# Fitting a Nanobody to a Greasy Helical Surface Edged with Charge

## The site and the starting interface

The target was a DUF1330 domain-containing protein from Bacteroidota, and the binder was a nanobody. The site posed a mixed chemical problem. Most of it was helical and hydrophobic, with M27, M31, V59, A62, I63, A65 and P67 offering grease but few polar handles. Around and between these lay E58, E68, K30, K75 and S66, which lose their contacts with water when a binder covers them and need something in return. Every structure and every binding effect described here was computed, not measured at the bench.

Target sequence: MAITLMVSIKVEDFAKWKAAFDAAASMREKMGIKILGIFQEVVDERSVSLISEYPSLEVAKAILASPEWEAAQQKAGVIGGFQVTYFNKVQ

Starting nanobody sequence: EVQLVESGGGVVQPGGSLRLSCVASRILSRFGWTAWYRQTPGNQRDWLATIYGFGVENYADSVKGRFTVSRDNAKNTVYLQMNSLRPEDTALYYCRDSEAKYWGQGTLVTVSS

The two are predicted to dock like this:
Amino acid sequence: MAITLMVSIKVEDFAKWKAAFDAAASMREKMGIKILGIFQEVVDERSVSLISEYPSLEVAKAILASPEWEAAQQKAGVIGGFQVTYFNKVQ
Amino acid sequence: EVQLVESGGGVVQPGGSLRLSCVASRILSRFGWTAWYRQTPGNQRDWLATIYGFGVENYADSVKGRFTVSRDNAKNTVYLQMNSLRPEDTALYYCRDSEAKYWGQGTLVTVSS
């Protein structure tokens, strides 16, 4: 039912990205998205990974393919590295 | 493939209202999305609003509080209710569904006195 995602991105500026991310909290709540962790790569602080839980695989795929998702990534300064992996939670 | 036809555009005065319709050729997915955009000459299409099959709505800041997106599954139709219209809302309005490959012709909205 619920699905775990790992999203890895490269951002132009972490503080800018984090501010935009925080500002979207109410929309994530409406969509049923839970943030489980936010991580920076140990050497490159602009390499960011998020672990999150979405209501279902179908909902996750719809949101990530949506026009407002794309616009939000550009506004937040995501410049590359976008990778998404879908996980079943084992433990 | 889903094909969409926009309608309901016209000429209105500032402060006026219009409701646009986006009629789909097939039953809209409960997991997909339908979104509204607008375009002025020489510019790219601007996203305005999205409605998901699971009922969540999202809006661009420029139209929040003035525009409302809604979906009538029985009619395979998504609406855009536009209130408090301003001259800068003048544009060609398009809808798109997550399953659509092509843009429609759009519907023209002109806001002028």
């Amino acid at each position: 039912m619920a699905i775990t995602l790992m999203v890895s991105i490269k951002v132009e500026d972490f503080a800018k990205w984090k501010a935009a991310f925080d500002a979207a909290a109410s929309m994530r709540e409406k969509m049923g998205i839970k943030i489980l962790g936010i991580f920076q790569e140990v050497v490159d602080e602009r390499s960011v990974s998020l672990i999150s839980e979405y209501p279902s695989l179908e909902v996750a795929k719809a949101i990530l393919a949506s026009p407002e998702w794309e616009a939000a990534q550009q506004k937040a300064g995501v410049i590359g590295g976008f990778q998404v992996t879908y996980f079943n939670k084992v433990q | 493939e889903v094909q969409l036809v926009e309608s309901g555009g016209g000429v209105v005065q500032p402060g006026g209202s219009l409701r646009l319709s986006c009629v789909a050729s097939r039953i809209l997915s409960r997991f997909g999305w339908t979104a509204w955009y607008r375009q002025t000459p020489g510019n790219q299409r601007d996203w305005l609003a999205t409605i998901y099959g699971f009922g969540v709505e999202n809006y661009a800041d420029s139209v929040k509080g003035r525009f409302t997106v809604s979906r009538d599954n029985a009619k395979n139709t998504v609406y855009l209710q536009m209130n408090s219209l301003r001259p800068e809302d003048t544009a060609l309005y398009y809808c798109r569904d997550s399953e659509a490959k092509y843009w429609g012709q759009g519907t023209l909205v002109t806001v002028s006195s």

Residues were numbered sequentially along each chain, not by an antibody scheme. In the starting model, the binder's W33 in CDR1 covered the target's A62, A65, S66 and P67, while F31 rested on E58. In CDR2, Y52 and F54 reached the hydrophobic surface, V56 met M31, and T50 and N58 sat near E68. The backbone of E57 hydrogen-bonded to K30. From the framework, Y37 and W47 touched P67, W47 also met E68, and D61 formed a salt bridge with K75.

Each variant below was compared with the parent, meaning the best design so far, which at first was the starting nanobody.

## CDR1 and CDR2 around E68, A62 and M31

The first edit was T50K, in CDR2. In the parent, T50 made a hydrogen bond to the target's E68 and lay against it. For the T50K variant, we'd expect binding to be weaker than the parent's, so T50 was kept. The model did not settle on a reliable placement for K50, so no new contacts could be read. Opposite charge to E68 was evidently not enough in the prediction; lysine's greater length may have suited this spot poorly.

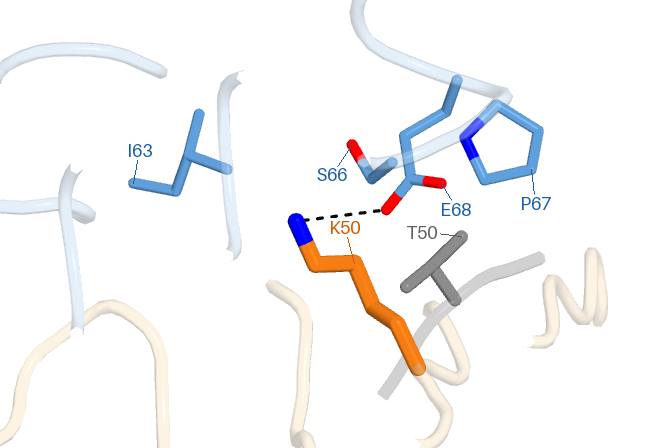
Close-up of T50K, with the old side chain in gray, the new one in orange and the target's I63, S66, P67 and E68 in blue. These views use one predicted model apiece and draw its polar contacts as dashes; the discussion ignores those that don't recur across predictions.

W33G came next, in CDR1. The parent's W33 spread its large aromatic side chain over A62, A65, S66 and P67 of the target. Basically, W33G pushed predicted binding downward, and the parent was unchanged. The variant's pose was too uncertain to list contacts for G33. The likely reason is simple: glycine has no side chain with which to cover that surface.

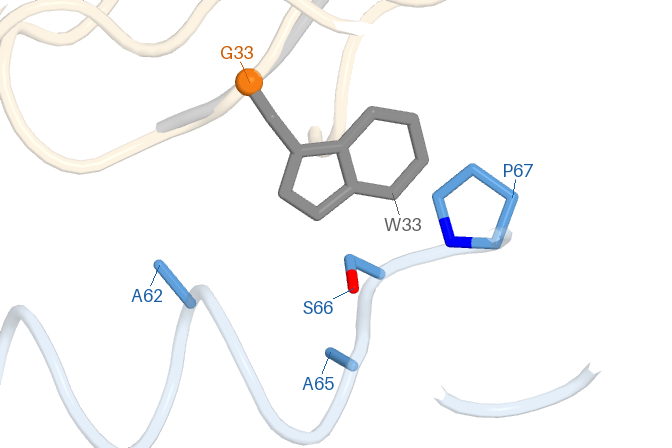
Close-up of W33G, with the variant laid onto the earlier design's pose and the target's A62, A65, S66 and P67 drawn.

V56T exchanged one small, branched CDR2 side chain for another of similar size but greater polarity. V56 had been in contact with the target's M31. The V56T substitution reduced predicted affinity for the target, and V56 stayed in the parent. T56 could not be placed with confidence. A plausible reading is that a hydroxyl group was a poor partner for the greasy side chain of M31.

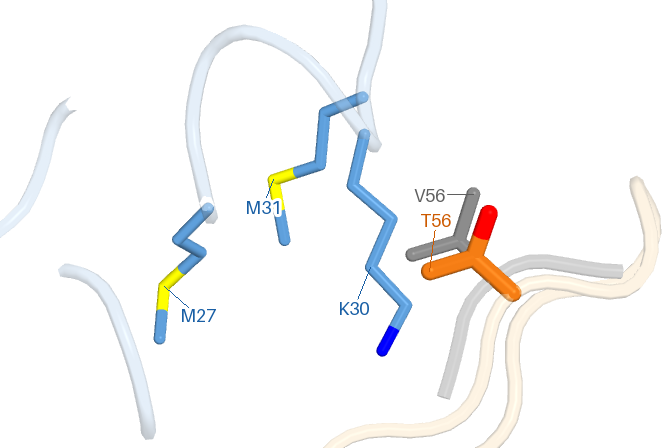
Close-up of V56T, with the target's M27, K30 and M31 drawn.

T50N returned to the position facing E68, where the parent's T50 both hydrogen-bonded to the glutamate and lay against it. For the T50N variant, we'd expect binding to be stronger than the parent's, and N50 was carried forward. The contacts did not obviously explain this. N50 made only slight contact with E68, and Y52 no longer lay against that residue, although F31 gained V59 and W47 gained A71. Asparagine is at least polar and compact, which may suit a place beside a glutamate.

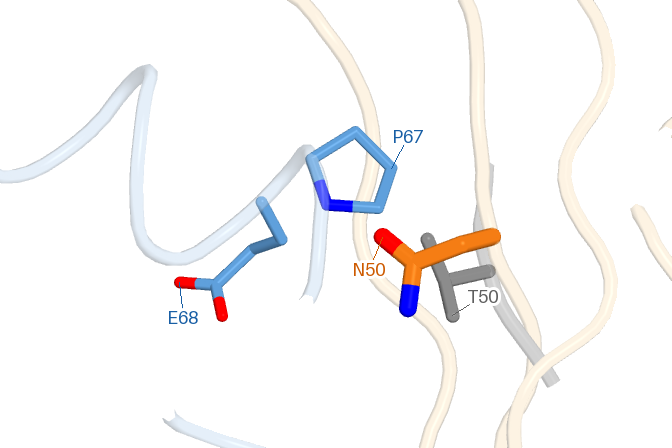
Close-up of T50N, with the target's P67 and E68 drawn.

W33K then tested a long, charged side chain in CDR1. In the new parent, W33 still covered A62, A65, S66 and P67, and its side chain also hydrogen-bonded to the backbone of A62. Basically, W33K pushed predicted binding sharply downward, so W33 remained. No dependable contacts emerged for K33. Lysine lacks the broad aromatic surface of tryptophan, and its charge would probably be costly to bury against alanines and a proline.

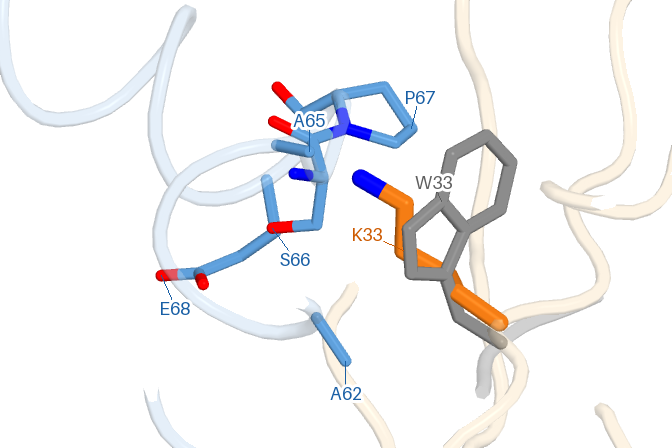
Close-up of W33K, with the variant laid onto the earlier design's pose and the target's A62, A65, S66, P67 and E68 drawn.

## The middle of CDR2 over M31, V59 and I63

Y52R changed a CDR2 residue with two roles. The parent's Y52 lay against the target's M31 and I63 and hydrogen-bonded to S66 and E68. The Y52R substitution greatly reduced predicted affinity for the target, and the parent was retained. The placement of R52 was not reliable enough to interpret. Arginine could in principle pair with E68, but it would bring charge to the hydrophobic part of the site and give up the aromatic ring.

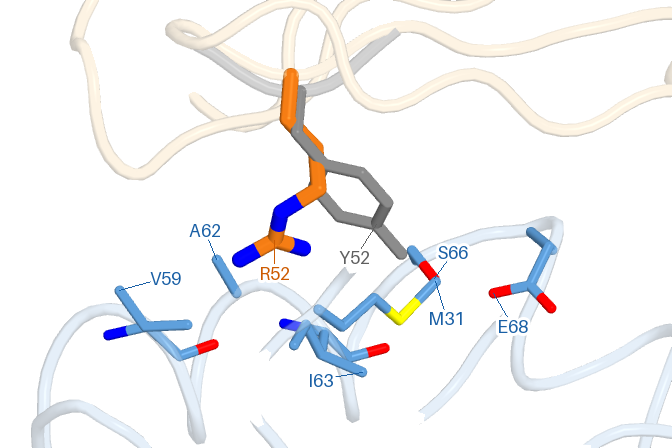
Close-up of Y52R, with the variant laid onto the earlier design's pose and the target's M31, V59, A62, I63, S66 and E68 drawn.

F54Y added a hydroxyl group to another CDR2 aromatic. F54 had rested on the target's V59. For the F54Y variant, we'd expect binding to be on par with the parent's, so the edit was not carried forward. Y54 kept the V59 contact. Elsewhere, N50 now hydrogen-bonded to E68 and Y52 lay against it, yet these gains brought no clear predicted benefit. The preserved aromatic ring probably accounts for the similar result.

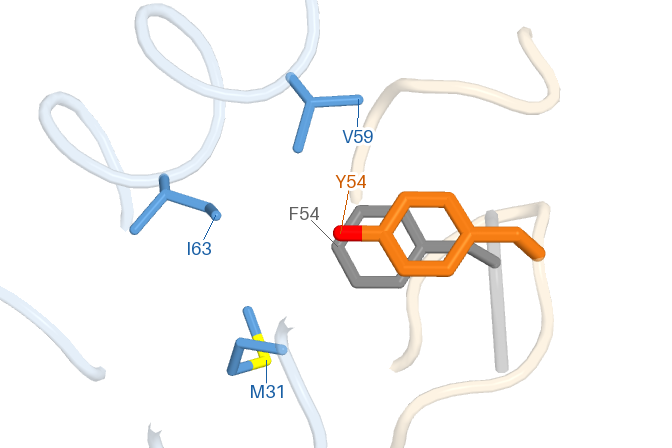
Close-up of F54Y, with the target's M31, V59 and I63 drawn.

Y52Q offered a polar but uncharged side chain at position 52, in place of the tyrosine that touched M31 and I63 and hydrogen-bonded to S66 and E68. Basically, Y52Q pushed predicted binding sharply downward, and Y52 stayed. The model gave no trustworthy position for Q52. Glutamine can form hydrogen bonds, but without an aromatic ring it likely offered too little to the hydrophobic residues.

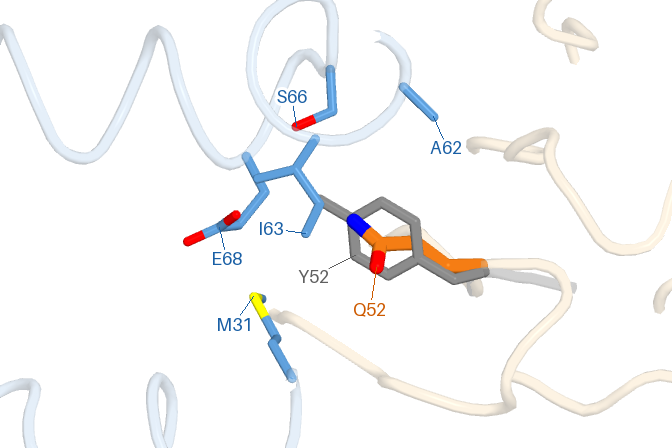
Close-up of Y52Q, with the variant laid onto the earlier design's pose and the target's M31, A62, I63, S66 and E68 drawn.

## CDR1 at E58 and CDR2 at V59 and E68

F31T replaced a large CDR1 aromatic with a small, partly polar residue. In the parent, F31 lay against both E58 and V59 of the target. The F31T substitution enhanced predicted affinity for the target, and T31 joined N50 in the parent. T31 touched the same two residues, so the contact list alone did not explain the gain. One possibility is that threonine, with both a methyl and a hydroxyl group, was a better match for a valine beside a charged glutamate.

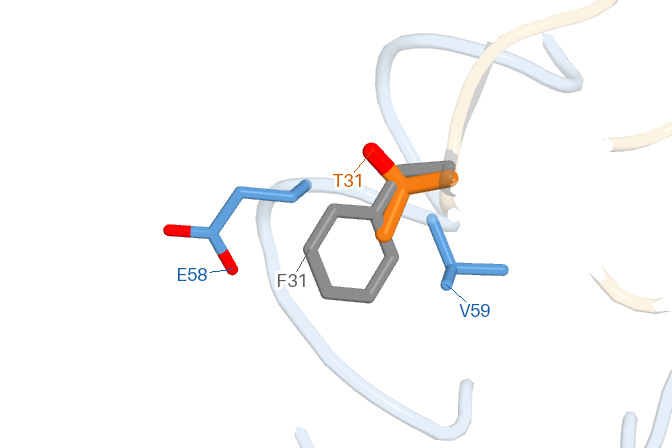
Close-up of F31T, with the target's E58 and V59 drawn.

F54G removed the side chain at position 54 altogether. The parent's F54 was touching M31 and V59 on the target. For the F54G variant, we'd expect binding to be far weaker than the parent's, so F54 was kept. G54 had no clearly resolved contacts. Losing the hydrophobic ring is the likely cause, in keeping with the tyrosine variant, which retained a ring and held its own.

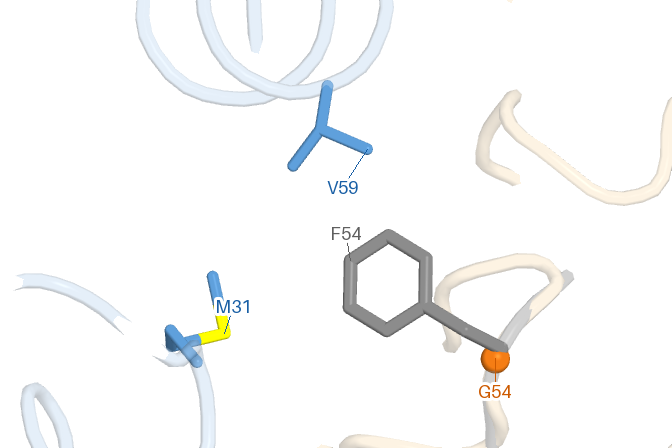
Close-up of F54G, with the variant laid onto the earlier design's pose and the target's M31 and V59 drawn.

N50K brought lysine back to position 50, now in a parent whose N50 hydrogen-bonded to E68 and lay against it. Basically, N50K pushed predicted binding sharply downward, and N50 remained. Again the lysine could not be placed reliably. As with T50K, opposite charge did not rescue the variant, which fits the idea that this position favored a shorter, uncharged polar side chain.

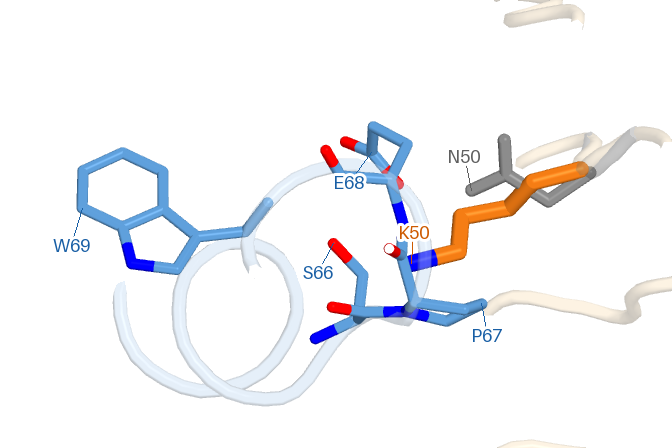
Close-up of N50K, with the variant laid onto the earlier design's pose and the target's S66, P67, E68 and W69 drawn.

## The end of CDR2 at M27, and position 52

N58F put a large aromatic where the parent had a polar residue. N58, near the end of CDR2, had been touching M27 and E68 of the target. The N58F substitution enhanced predicted affinity for the target, and F58 was carried forward. F58 kept both contacts and added M31. The probable reason is that a broad hydrophobic ring suited the two methionines better than asparagine's polar group did.

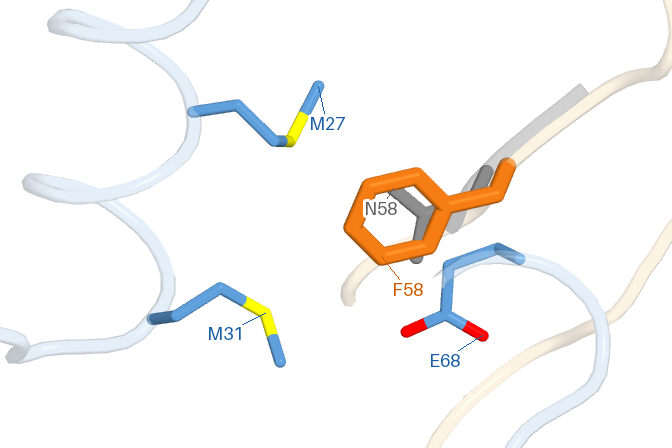
Close-up of N58F, with the target's M27, M31 and E68 drawn.

Y52S cut the tyrosine down to a small hydroxyl-bearing residue. In this parent, Y52 lay against M31, I63 and E68 and hydrogen-bonded to S66 and E68. For the Y52S variant, we'd expect binding to be far weaker than the parent's, and the edit was dropped. S52 had no pose firm enough to read. Serine keeps a hydroxyl but has neither the reach nor the hydrophobic surface of tyrosine.

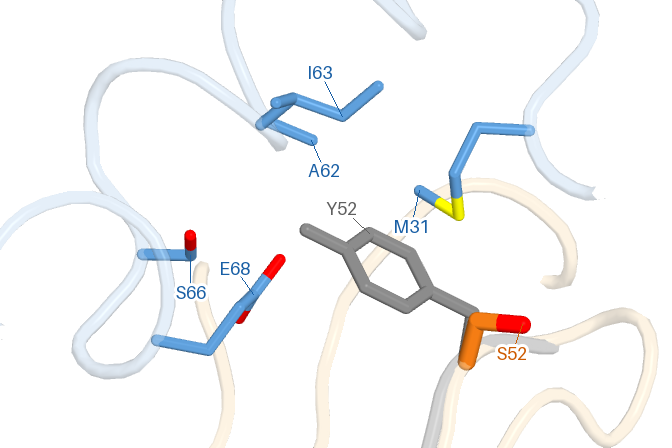
Close-up of Y52S, with the variant laid onto the earlier design's pose and the target's M31, A62, I63, S66 and E68 drawn.

Y52R was then repeated, this time alongside T31 and F58. The tyrosine it replaced had the same contacts with M31, I63, S66 and E68 as in the serine comparison. Basically, Y52R pushed predicted binding sharply downward, and Y52 stayed in the parent. R52's position was once more unclear. The changed surroundings did not make arginine acceptable, and the earlier inference still fits: charge was a poor substitute for an aromatic ring here.

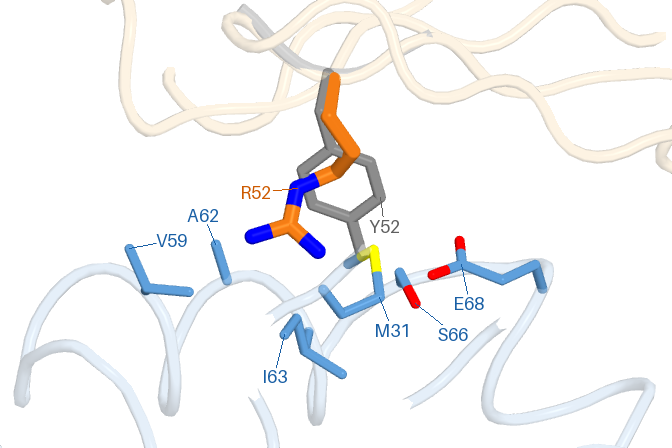
Close-up of Y52R in the later parent, with the variant laid onto the earlier design's pose and the target's M31, V59, A62, I63, S66 and E68 drawn.

Y52L tried a hydrophobic side chain without a ring or a hydroxyl, again in place of the tyrosine that bridged M31 and I63 with S66 and E68. The Y52L substitution greatly reduced predicted affinity for the target, so the parent did not change. L52 could not be positioned with any certainty. Greasiness alone was apparently insufficient; leucine is smaller than tyrosine and cannot replace its side-chain hydrogen bonds.

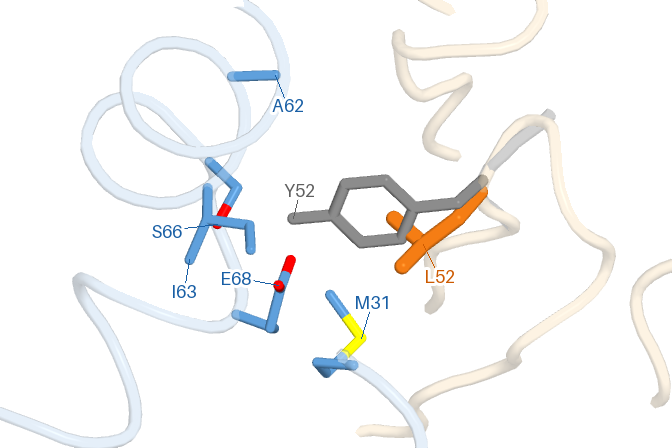
Close-up of Y52L, with the variant laid onto the earlier design's pose and the target's M31, A62, I63, S66 and E68 drawn.

Y52F made the narrowest change at this position, removing only the hydroxyl group. The parent's Y52 used its ring against M31, I63 and E68 and also hydrogen-bonded to S66 and E68. For the Y52F variant, we'd expect binding to be weaker than the parent's, and Y52 was retained. F52 was clearly placed, touching M31, A62, I63, S66 and E68, while N50 gained P67. Both hydrogen bonds were gone, however, and their loss probably outweighed the added contacts.

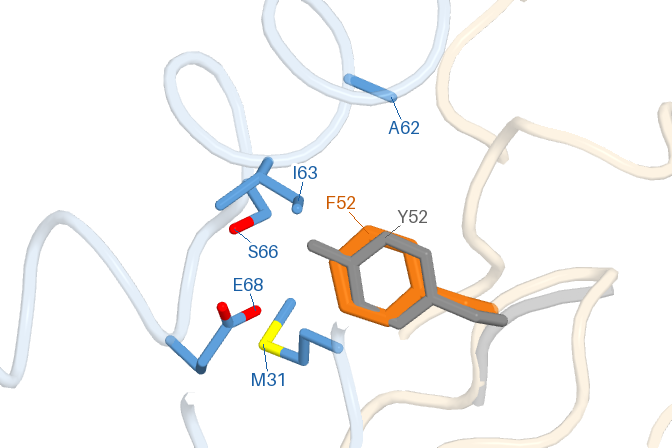
Close-up of Y52F, with the target's M31, A62, I63, S66 and E68 drawn.

## The resulting design

The best design overall was the parent carrying T50N, F31T and N58F. It was predicted to bind far more strongly than the starting nanobody, and its modelled interface was confident.

Final nanobody sequence: EVQLVESGGGVVQPGGSLRLSCVASRILSRTGWTAWYRQTPGNQRDWLANIYGFGVEFYADSVKGRFTVSRDNAKNTVYLQMNSLRPEDTALYYCRDSEAKYWGQGTLVTVSS

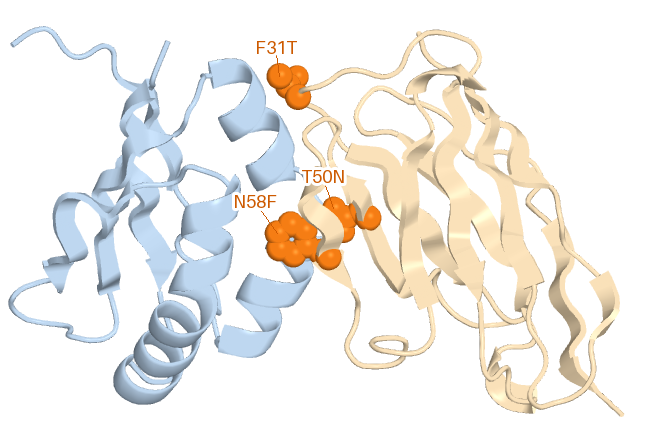
The whole final complex, with the target in pale blue, the binder in pale orange and the side chains that differ from the start shown as orange spheres.

## What this target wants from a binder

The predictions favored aromatic side chains over the hydrophobic surface, with polar groups where they could serve S66 and E68. Position 52 showed this most fully. Tyrosine supplied both a ring and hydrogen bonds. Phenylalanine kept the ring and was predicted to be weaker, while arginine, glutamine, serine and leucine, all lacking a ring, fared far worse.

Position 33 favored tryptophan over A62, A65, S66 and P67; neither glycine nor lysine replaced it. Position 54 favored an aromatic against V59, with phenylalanine and tyrosine about equal and glycine much poorer. At position 58, phenylalanine was preferred to asparagine beside M27 and M31. Position 56 favored valine over threonine near M31.

Not every position wanted bulk. Position 31, beside E58 and V59, favored threonine over phenylalanine, though the contacts did not show why. Position 50, facing E68, favored asparagine over threonine, also without a clear explanation from the contacts, and lysine did poorly in two different parents. The framework contacts of Y37, W47 and D61 persisted but were never tested by an edit, so their importance remained open.

For a new binder to this site, the predictions therefore favored keeping the aromatic residues at 33, 52 and 54, adding one at 58, and using small or compact polar residues at 31 and 50. They advised against placing lysine opposite E68 on charge alone, putting charge at positions 33 or 52, or trimming the central side chains to glycine or serine.